Designing a minibinder against a YdhG-like domain protein

The target is a YdhG-like domain-containing protein from unclassified Acidobacteriota, and the sequence used here may be just one domain of it. Its binding site spans strands, surrounding loops and part of a helix, and offers both polar and nonpolar side chains.

Target sequence: MPDKTTFDVTFKTLRGILKPHAKRLLVQADTPALYTLALRDVNDRVGRPMFFGCVRKGKAYVSYHLMGFYGNPGLVKKLSPGLRKRMQGKTCFNFTTIDPDHVKELTAVTKRSVARFNKKTLEKILPW

Starting minibinder, 64 residues: MKKKRLIKLLEMYKEIFKDFRKDTRNYYKADSEEDRDAIEDEIDQLQFDYEFVYFEMVPVLESE

Backbone model:
């Protein structure tokens, strides 16, 4: 099983979920191993653009991160058991391969996260 | 700063620390390089949660 090729395909597939949202967000990293998006109009408490999400290649996993999951159990509850099993922490999913059904789920959840993780609604959905 | 906000932030920190302790224990128990690599990735990923909570806590701790 070609783990290196699978890693590259998995990364590119997950990056493809984030890339359509780049027009409304800031691209903070775009390398073969990391694609990072932040909010345009909201800074974190130290003045950096607020992190929205990323996809990154690790040693064992390709991980997909969405800050919109943080403190939002409603989004997590919409996930299939298989996708929930891949969660690490509150905002991350770990993959060694990619399942088209999980891509579909992440696409839907990412779209909802873009709609909710913005200047208008941010204070309502964060835990502070 | 409100006590309620501080409690929420500390509960979030508690959950991150719980996951960190689990991953650290599993790292030392692991019997293959593959498993250790996976756990290292998991620990690295907790940093996204930790930094978010940490940077929100600093202003709360600095307030009266």
């Amino acid at each position: 099983m070609p783990d290196k090729t699978t890693f590259d395909v998995t990364f590119k597939t997950l990056r493809g979920i984030l890339k359509p949202h780049a027009k409304r967000l800031l691209v903070q990293a775009d390398t073969p191993a990391l694609y990072t998006l932040a909010l345009r109009d909201v800074n974190d408490r130290v003045g950096r653009p607020m992190f929205f999400g990323c996809v990154r290649k690790g040693k064992a996993y390709v991980s997909y991160h969405l800050m919109g999951f943080y403190g939002n159990p409603g989004l997590v509850k919409k996930l299939s058991p298989g996708l929930r099993k891949r969660m690490q922490g509150k905002t991350c999913f770990n993959f060694t391969t990619i399942d088209p059904d999980h891509v579909k789920e992440l696409t839907a959840v990412t779209k909802r996260s873009v709609a909710r993780f913005n200047k208008k609604t941010l204070e309502k959905i964060l835990p502070w | 700063m409100k006590k309620k906000r501080l409690i929420k932030l500390l509960e979030m920190y508690k959950e991150i620390f719980k996951d960190f302790r689990k991953d650290t224990r599993n790292y030392y128990k692991a019997d293959s390089e593959e498993d250790r690599d996976a756990i290292e990735d998991e620990i690295d990923q907790l940093q996204f949660d930790y930094e978010f909570v940490y940077f929100e806590m600093v202003p709360v701790l600095e307030s009266e």

The binder meets the site mainly through its second helix, with further contacts from the first. All structures and effects on binding described here come from computation, and none has been checked by experiment. Each round makes replacements in the template, the best binder design so far.

Round 1. Binder Gln45 rests against target Ser63, His65, Gln88 and Cys92 and hydrogen-bonds to Asn94, while binder Phe48 touches target Phe51, Cys54, Arg56 and His65. What do Q45N and F48V do in the middle of the second helix? Result: Predicted binding is much stronger, and this design becomes the template. Asn45 hydrogen-bonds to target Arg56, Ser63, His65, Gln88 and Asn94, and Val48 still touches target Phe51 and His65. The shorter amide seems to fit this polar cluster better, although the round does not separate the replacements.

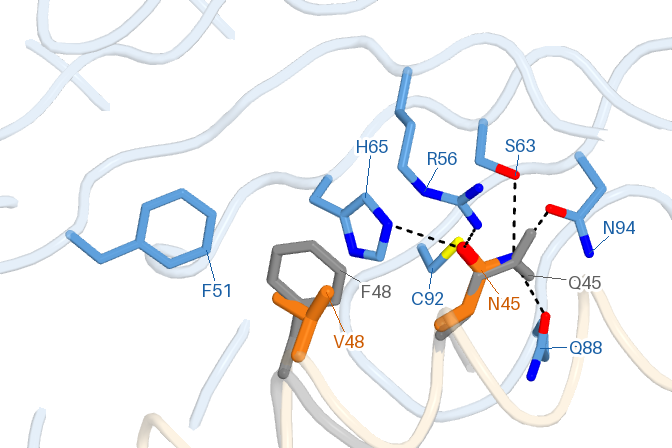
Q45N and F48V, with old side chains gray and new ones orange, beside target Phe51, Arg56, Ser63, His65, Gln88 and Asn94 in blue. In every panel, a dashed line is a polar contact in that particular model; the text counts only contacts that most of the models share.

Round 2. Binder Met12, in the first helix, touches target Tyr70 and Pro127, while binder Ala38 and Val53 touch target Tyr61 and Tyr70, respectively. How do M12L, A38R and V53G fare? Result: The design is a poorer predicted binder, so the template stays. The pose shifts, Leu12 meets target Lys90, and Arg38 remains on target Tyr61. Gly53 hardly reaches the target, and glycine may also loosen the helix.

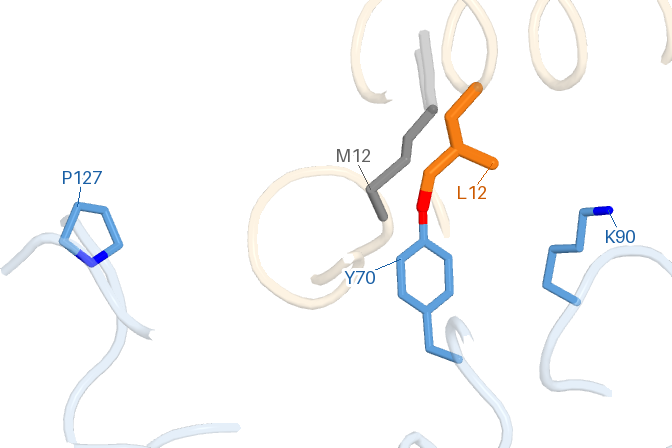
M12L with target Tyr70, Lys90 and Pro127.

Round 3. Target Arg45 lies near the like charge of binder Arg5, forms a salt bridge with binder Glu56 and touches binder Pro59. Arg5 and Glu56 also contact target Trp128. What follows from R5K, E56V and P59A? Result: This is a better predicted binder and the new template. All three new residues touch target Trp128, and binder Phe55 gains contact with target Asn43, Pro49 and Met50. Removing proline may regularize the helix, but no single replacement can be credited.

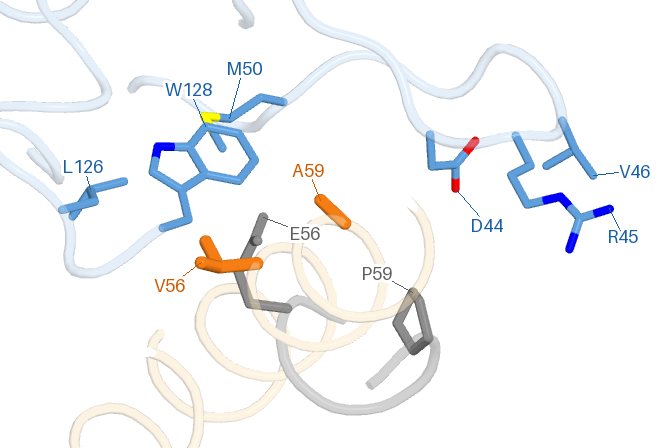
E56V and P59A near target Arg45, Met50 and Trp128.

Round 4. Binder Lys5 contacts target Pro127 and Trp128, and binder Phe55 lies against target Asn43, Asp44, Pro49 and Met50. What happens with K5I and F55L? Result: Predicted binding is weaker, and neither is kept. Ile5 only grazes target Ile125, and Leu55 retains only target Asp44. Leucine may cover this loop less well than a flat ring, though the losses at position 5 could also matter.

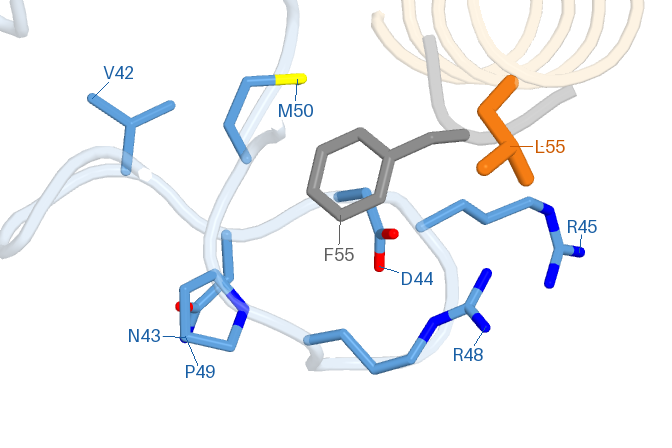
F55L beside target Asn43, Asp44, Pro49 and Met50.

Round 5. Early in the second helix, binder Glu34 brushes target Met1, and binder Asp37 touches target Lys59. How do E34I and D37W compare with the template? Result: Predicted binding is about the same, and the template stands. Both new side chains contact target Met1, and Trp37 still touches target Lys59. Nonpolar contact with a possibly mobile chain end may be worth little.

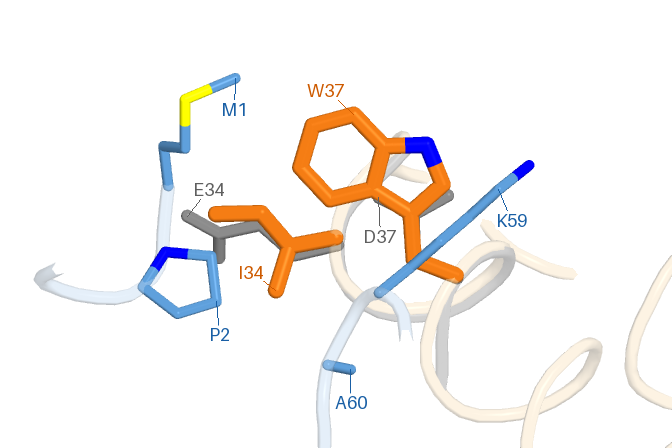
E34I and D37W near target Met1, Pro2, Lys59 and Ala60.

Round 6. Binder Glu40 forms a salt bridge with target Lys59, and binder Asn45 hydrogen-bonds to target Ser63, His65, Gln88 and Asn94. What is the effect of E40D and N45Q? Result: The pair makes a much poorer predicted binder and is dropped. Asp40 preserves the salt bridge, but Gln45 hydrogen-bonds only to target Asn94. Its extra methylene probably moves the amide out of register with the other partners.

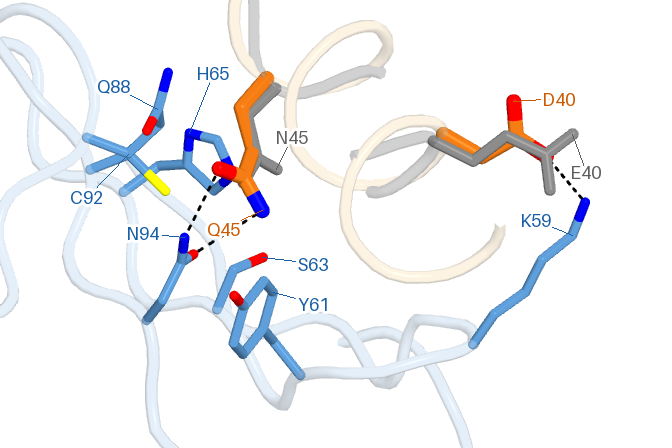
E40D and N45Q with target Lys59, Ser63, His65, Gln88 and Asn94.

Round 7. Binder Lys5 touches target Pro127 and Trp128, binder Asn45 sits in the polar cluster, and binder Asp49 hydrogen-bonds to target Tyr70 and Thr91. What comes of K5L, N45H and D49M? Result: Predicted binding is much weaker, leaving the template in place. The binder cannot be positioned reliably, so its new contacts are unknown. A histidine ring may fit poorly where asparagine sat, but the other replacements could share responsibility.

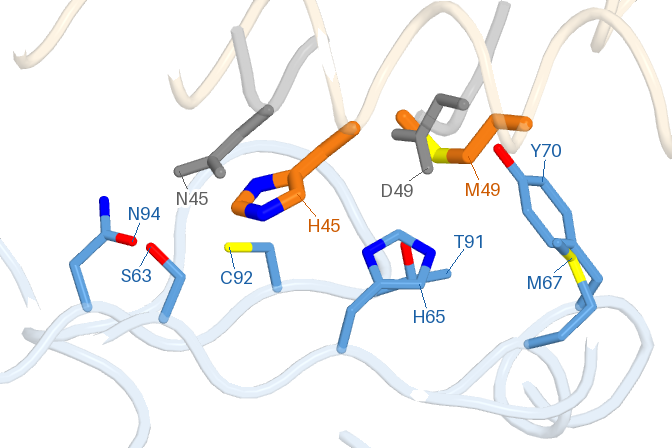
N45H and D49M with target Ser63, His65, Tyr70, Thr91 and Asn94.

Round 8. Binder Tyr13 has no consistent target contact, binder Glu42 touches target Gln88 and makes a backbone hydrogen bond to it, and binder Val56 touches target Trp128. How do Y13Q, E42H and V56F fare? Result: They give weaker predicted binding and are set aside. Gln13 and His42 behave like their predecessors. Phe56 reaches target Met67, Tyr70, Phe117, Leu122 and Leu126, while the first helix loses contacts with target Pro127. The bulky ring may displace the target's tail.

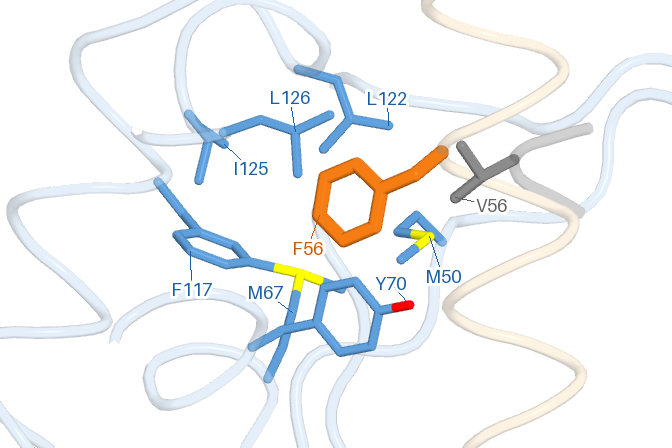
V56F among target Met67, Tyr70, Phe117, Leu122 and Leu126.

Round 9. Binder Met1, at the chain's start, makes no lasting target contact, and binder Ala59 touches target Trp128. What do M1S and A59Q do? Result: Predicted binding is stronger, and both enter the template. Ser1 has no regular partner either, and Gln59 only skims target Val42, Asn43 and Asp44. These contacts do not explain the gain.

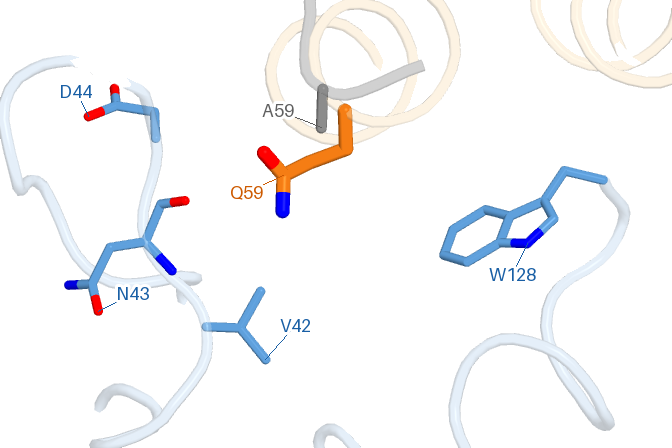
A59Q near target Val42, Asn43, Asp44 and Trp128.

Round 10. Binder Met12 contacts target Tyr70 and Pro127, and binder Phe52 sits among target Met50, Met67, Tyr70 and Phe117. What happens with M12L and F52I? Result: A poorer predicted binder emerges, and the template holds. Leu12 touches target Tyr70 and Lys90. Ile52 touches target Phe51, Met67 and Tyr70 but misses Met50 and Phe117. Isoleucine may underfill this hydrophobic patch, although M12L also accompanies the decline in round 2.

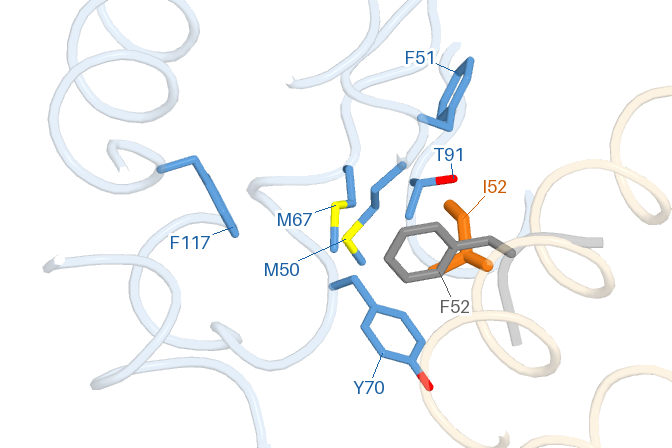
F52I among target Met50, Phe51, Met67, Tyr70 and Phe117.

Round 11. Binder Ala38 touches target Tyr61, while binder Glu51 has no regular target partner. What is the effect of A38R and E51Q? Result: Predicted binding hardly changes, and neither is adopted. Arg38 touches target Ala60 as well as Tyr61, and Gln51 stays uninvolved. Position 38 appears to have room for a long side chain without benefiting from it.

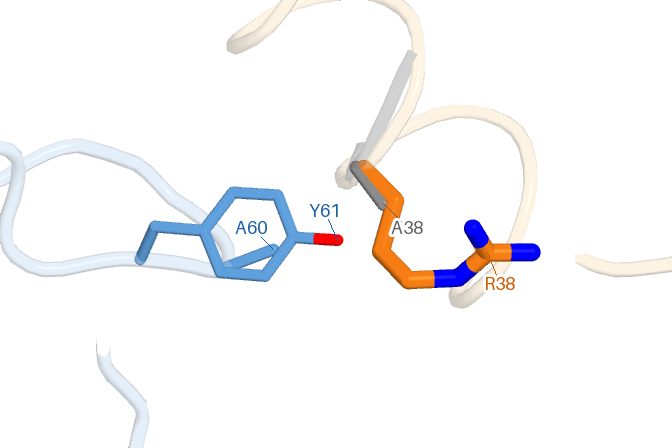
A38R beside target Ala60 and Tyr61.

Round 12. Binder Leu46 lightly contacts target Gln88, and binder Phe55 lies on the target loop from Asn43 to Met50. How do L46Y and F55Y fare? Result: Predicted binding is much weaker, so both are discarded. Tyr46 settles against target Gln88, while Tyr55 keeps only target Asp44. The loop may accommodate the added hydroxyl poorly. Leu55 loses the same contacts in round 4, but neither round isolates this position.

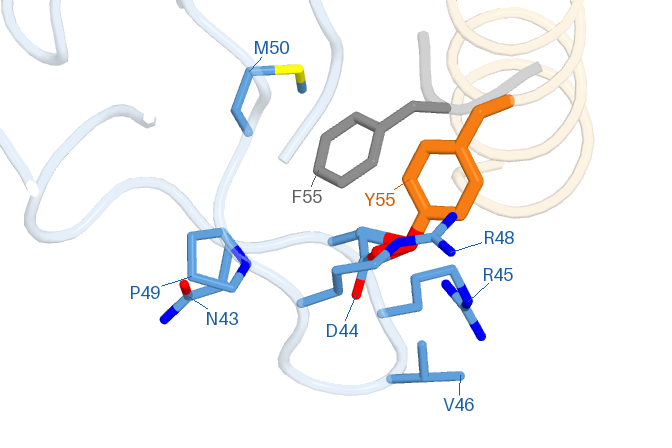
F55Y beside target Asn43, Asp44, Pro49 and Met50.

Round 13. Binder Lys5 touches target Trp128, and binder Glu42 contacts target Gln88. What follows from K5Q and E42I? Result: The design is a comparable predicted binder, and the template is retained. Gln5 contacts target Pro127 and Trp128, and Ile42 touches target Tyr61 and Gln88. The hydrogen bond to Gln88 survives, and its use of the binder's backbone probably explains the tolerance at position 42.

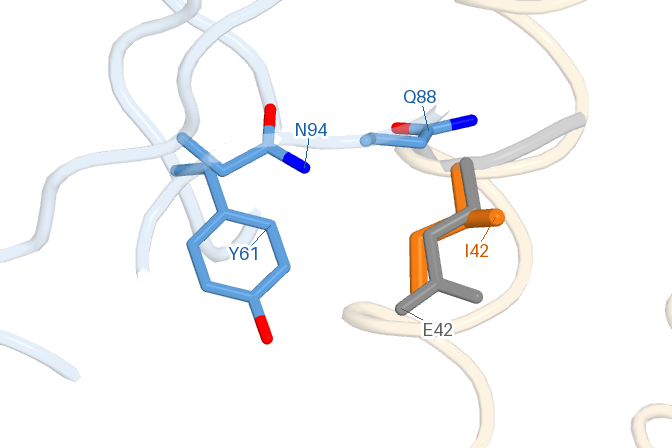
E42I with target Tyr61, Gln88 and Asn94.

Round 14. Binder Lys5 touches target Trp128, binder Glu40 pairs with target Lys59, and binder Phe52 occupies the hydrophobic patch. What comes of K5R, E40Q and F52G? Result: This much poorer predicted binder is not carried forward. Arg5 gains a salt bridge to target Glu123, but Gln40 loses the one to target Lys59, and Gly52 scarcely reaches target Met67. Removing the ring plausibly leaves a gap, and the lost charge pair may add to the cost.

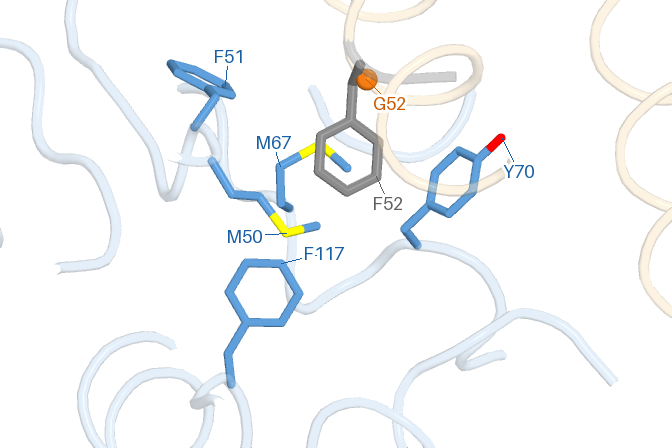
F52G among target Met50, Met67, Tyr70 and Phe117.

Round 15. Binder Lys5 and Glu42 contact target Trp128 and Gln88, respectively, and binder Asp49 hydrogen-bonds to target Tyr70 and Thr91. What do K5P, E42N and D49A do? Result: Predicted binding stays level, and the template remains. Pro5 touches target Pro127, Asn42 adds a hydrogen bond to target Asn94, and Ala49 makes only faint contact. Asp49's hydrogen bonds seem dispensable, unless the other replacements compensate.

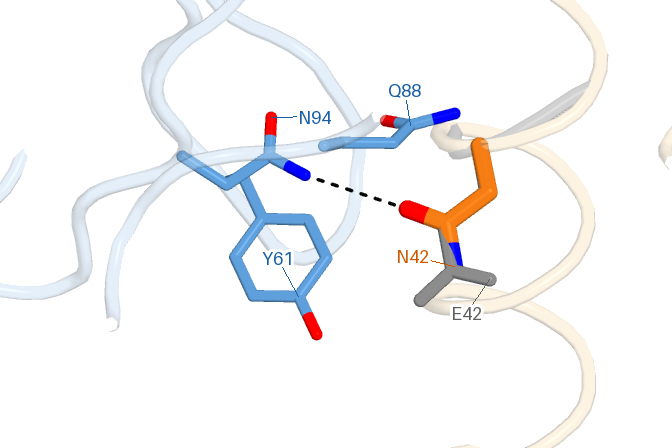
E42N with target Tyr61, Gln88 and Asn94.

Round 16. Binder Lys5 touches target Trp128, and binder Val48 touches target Phe51 and His65. What happens when K5R and V48F restore the starting residues? Result: There is little change in predicted binding, and the template stays. Arg5 pairs with target Glu123, and Phe48 regains target Cys54 and Arg56. Either size seems acceptable at position 48, which points to Asn45 as the likelier source of the gain in round 1.

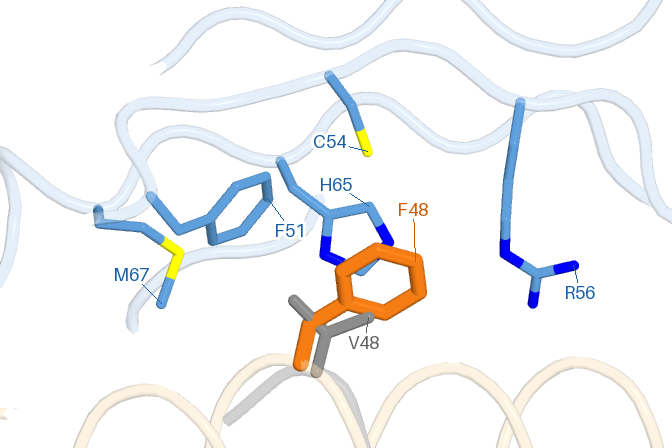
V48F near target Phe51, Cys54, Arg56 and His65.

Round 17. Late in the second helix, binder Gln59 skims target Val42, Asn43 and Asp44, and binder Glu62 forms a salt bridge with target Arg45. How do Q59R and E62S fare? Result: Predicted binding is similar, and neither is kept. Arg59 hydrogen-bonds to the backbone of target Asn43 and touches Trp128. Ser62 contacts target Arg45 without a salt bridge. That bridge may matter little, or the new contacts may offset its loss.

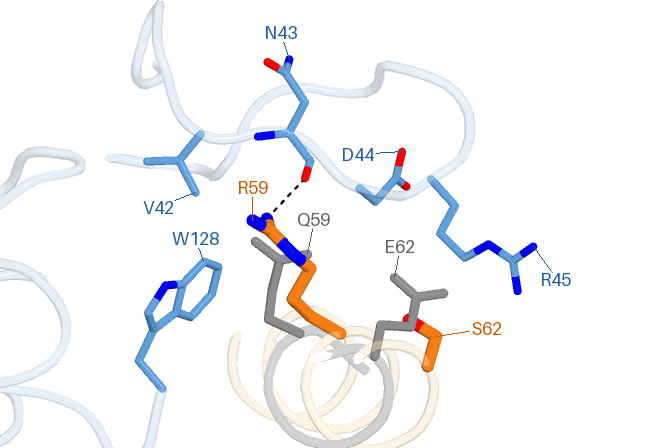
Q59R and E62S near target Asn43, Arg45 and Trp128.

Round 18. Binder Glu42 and Val56 touch target Gln88 and Trp128, respectively, and binder Gln59 brushes the loop around target Asn43. What is the effect of E42R, V56F and Q59R? Result: The design is a poorer predicted binder, and the template stands. Arg42 keeps target Gln88, Phe56 meets target Met50, Leu122 and Leu126, and Arg59 pairs with target Glu123. Binder Phe55 loses target Pro49. As in round 8, a ring at position 56 may disturb neighboring contacts.

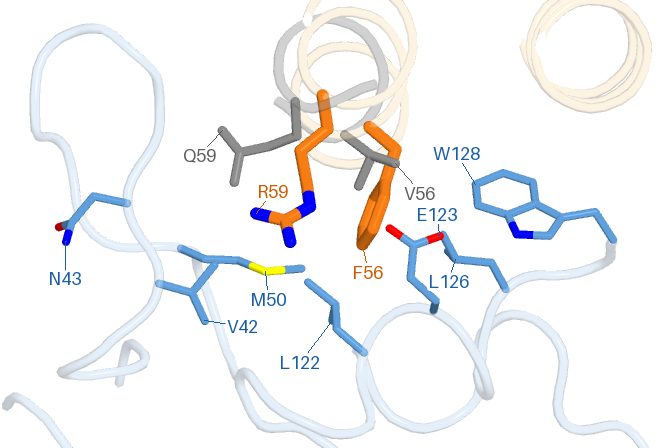
V56F and Q59R with target Met50, Leu122, Glu123 and Leu126.

The best design overall is the template from round 9, which carries M1S, R5K, Q45N, F48V, E56V and P59Q relative to the start. It is a much better predicted binder than the starting design, and its interface is modeled with confidence.

Final sequence: SKKKKLIKLLEMYKEIFKDFRKDTRNYYKADSEEDRDAIEDEIDNLQVDYEFVYFVMVQVLESE

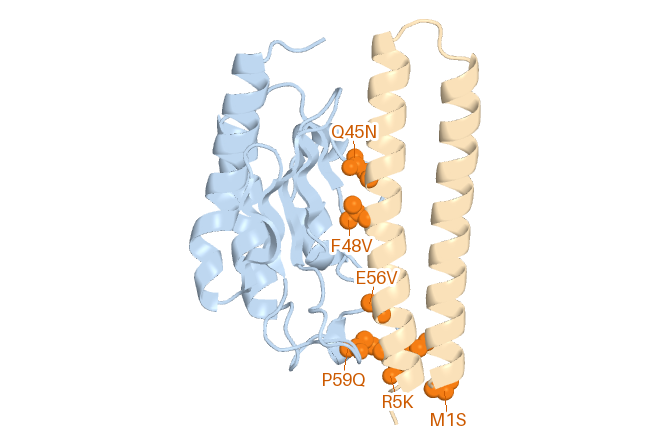
The whole final complex, with the target pale blue, the binder pale orange and side chains that differ from the start as orange spheres.

The predictions favor a binder helix with asparagine at position 45, whose short amide reaches target Ser63, His65, Gln88 and Asn94. They also favor phenylalanine at 52, against target Met50, Met67, Tyr70 and Phe117, phenylalanine at 55, against the loop bearing target Pro49, and a compact valine at 56, beside target Trp128. Binder Glu40 pairs with target Lys59, and binder Asp41 hydrogen-bonds to the target backbone from Lys59 to Tyr61, though Asp41 is never varied. Binder positions 38, 42 and 48 accept quite different side chains.

Because the replacements always come in groups, these preferences are inferences. The predictions disfavor designs with glutamine or histidine at 45, isoleucine or glycine at 52, leucine or tyrosine at 55, phenylalanine at 56, leucine at 12 or glycine at 53. On this target they appear to reward side chains of matching length and shape over added bulk.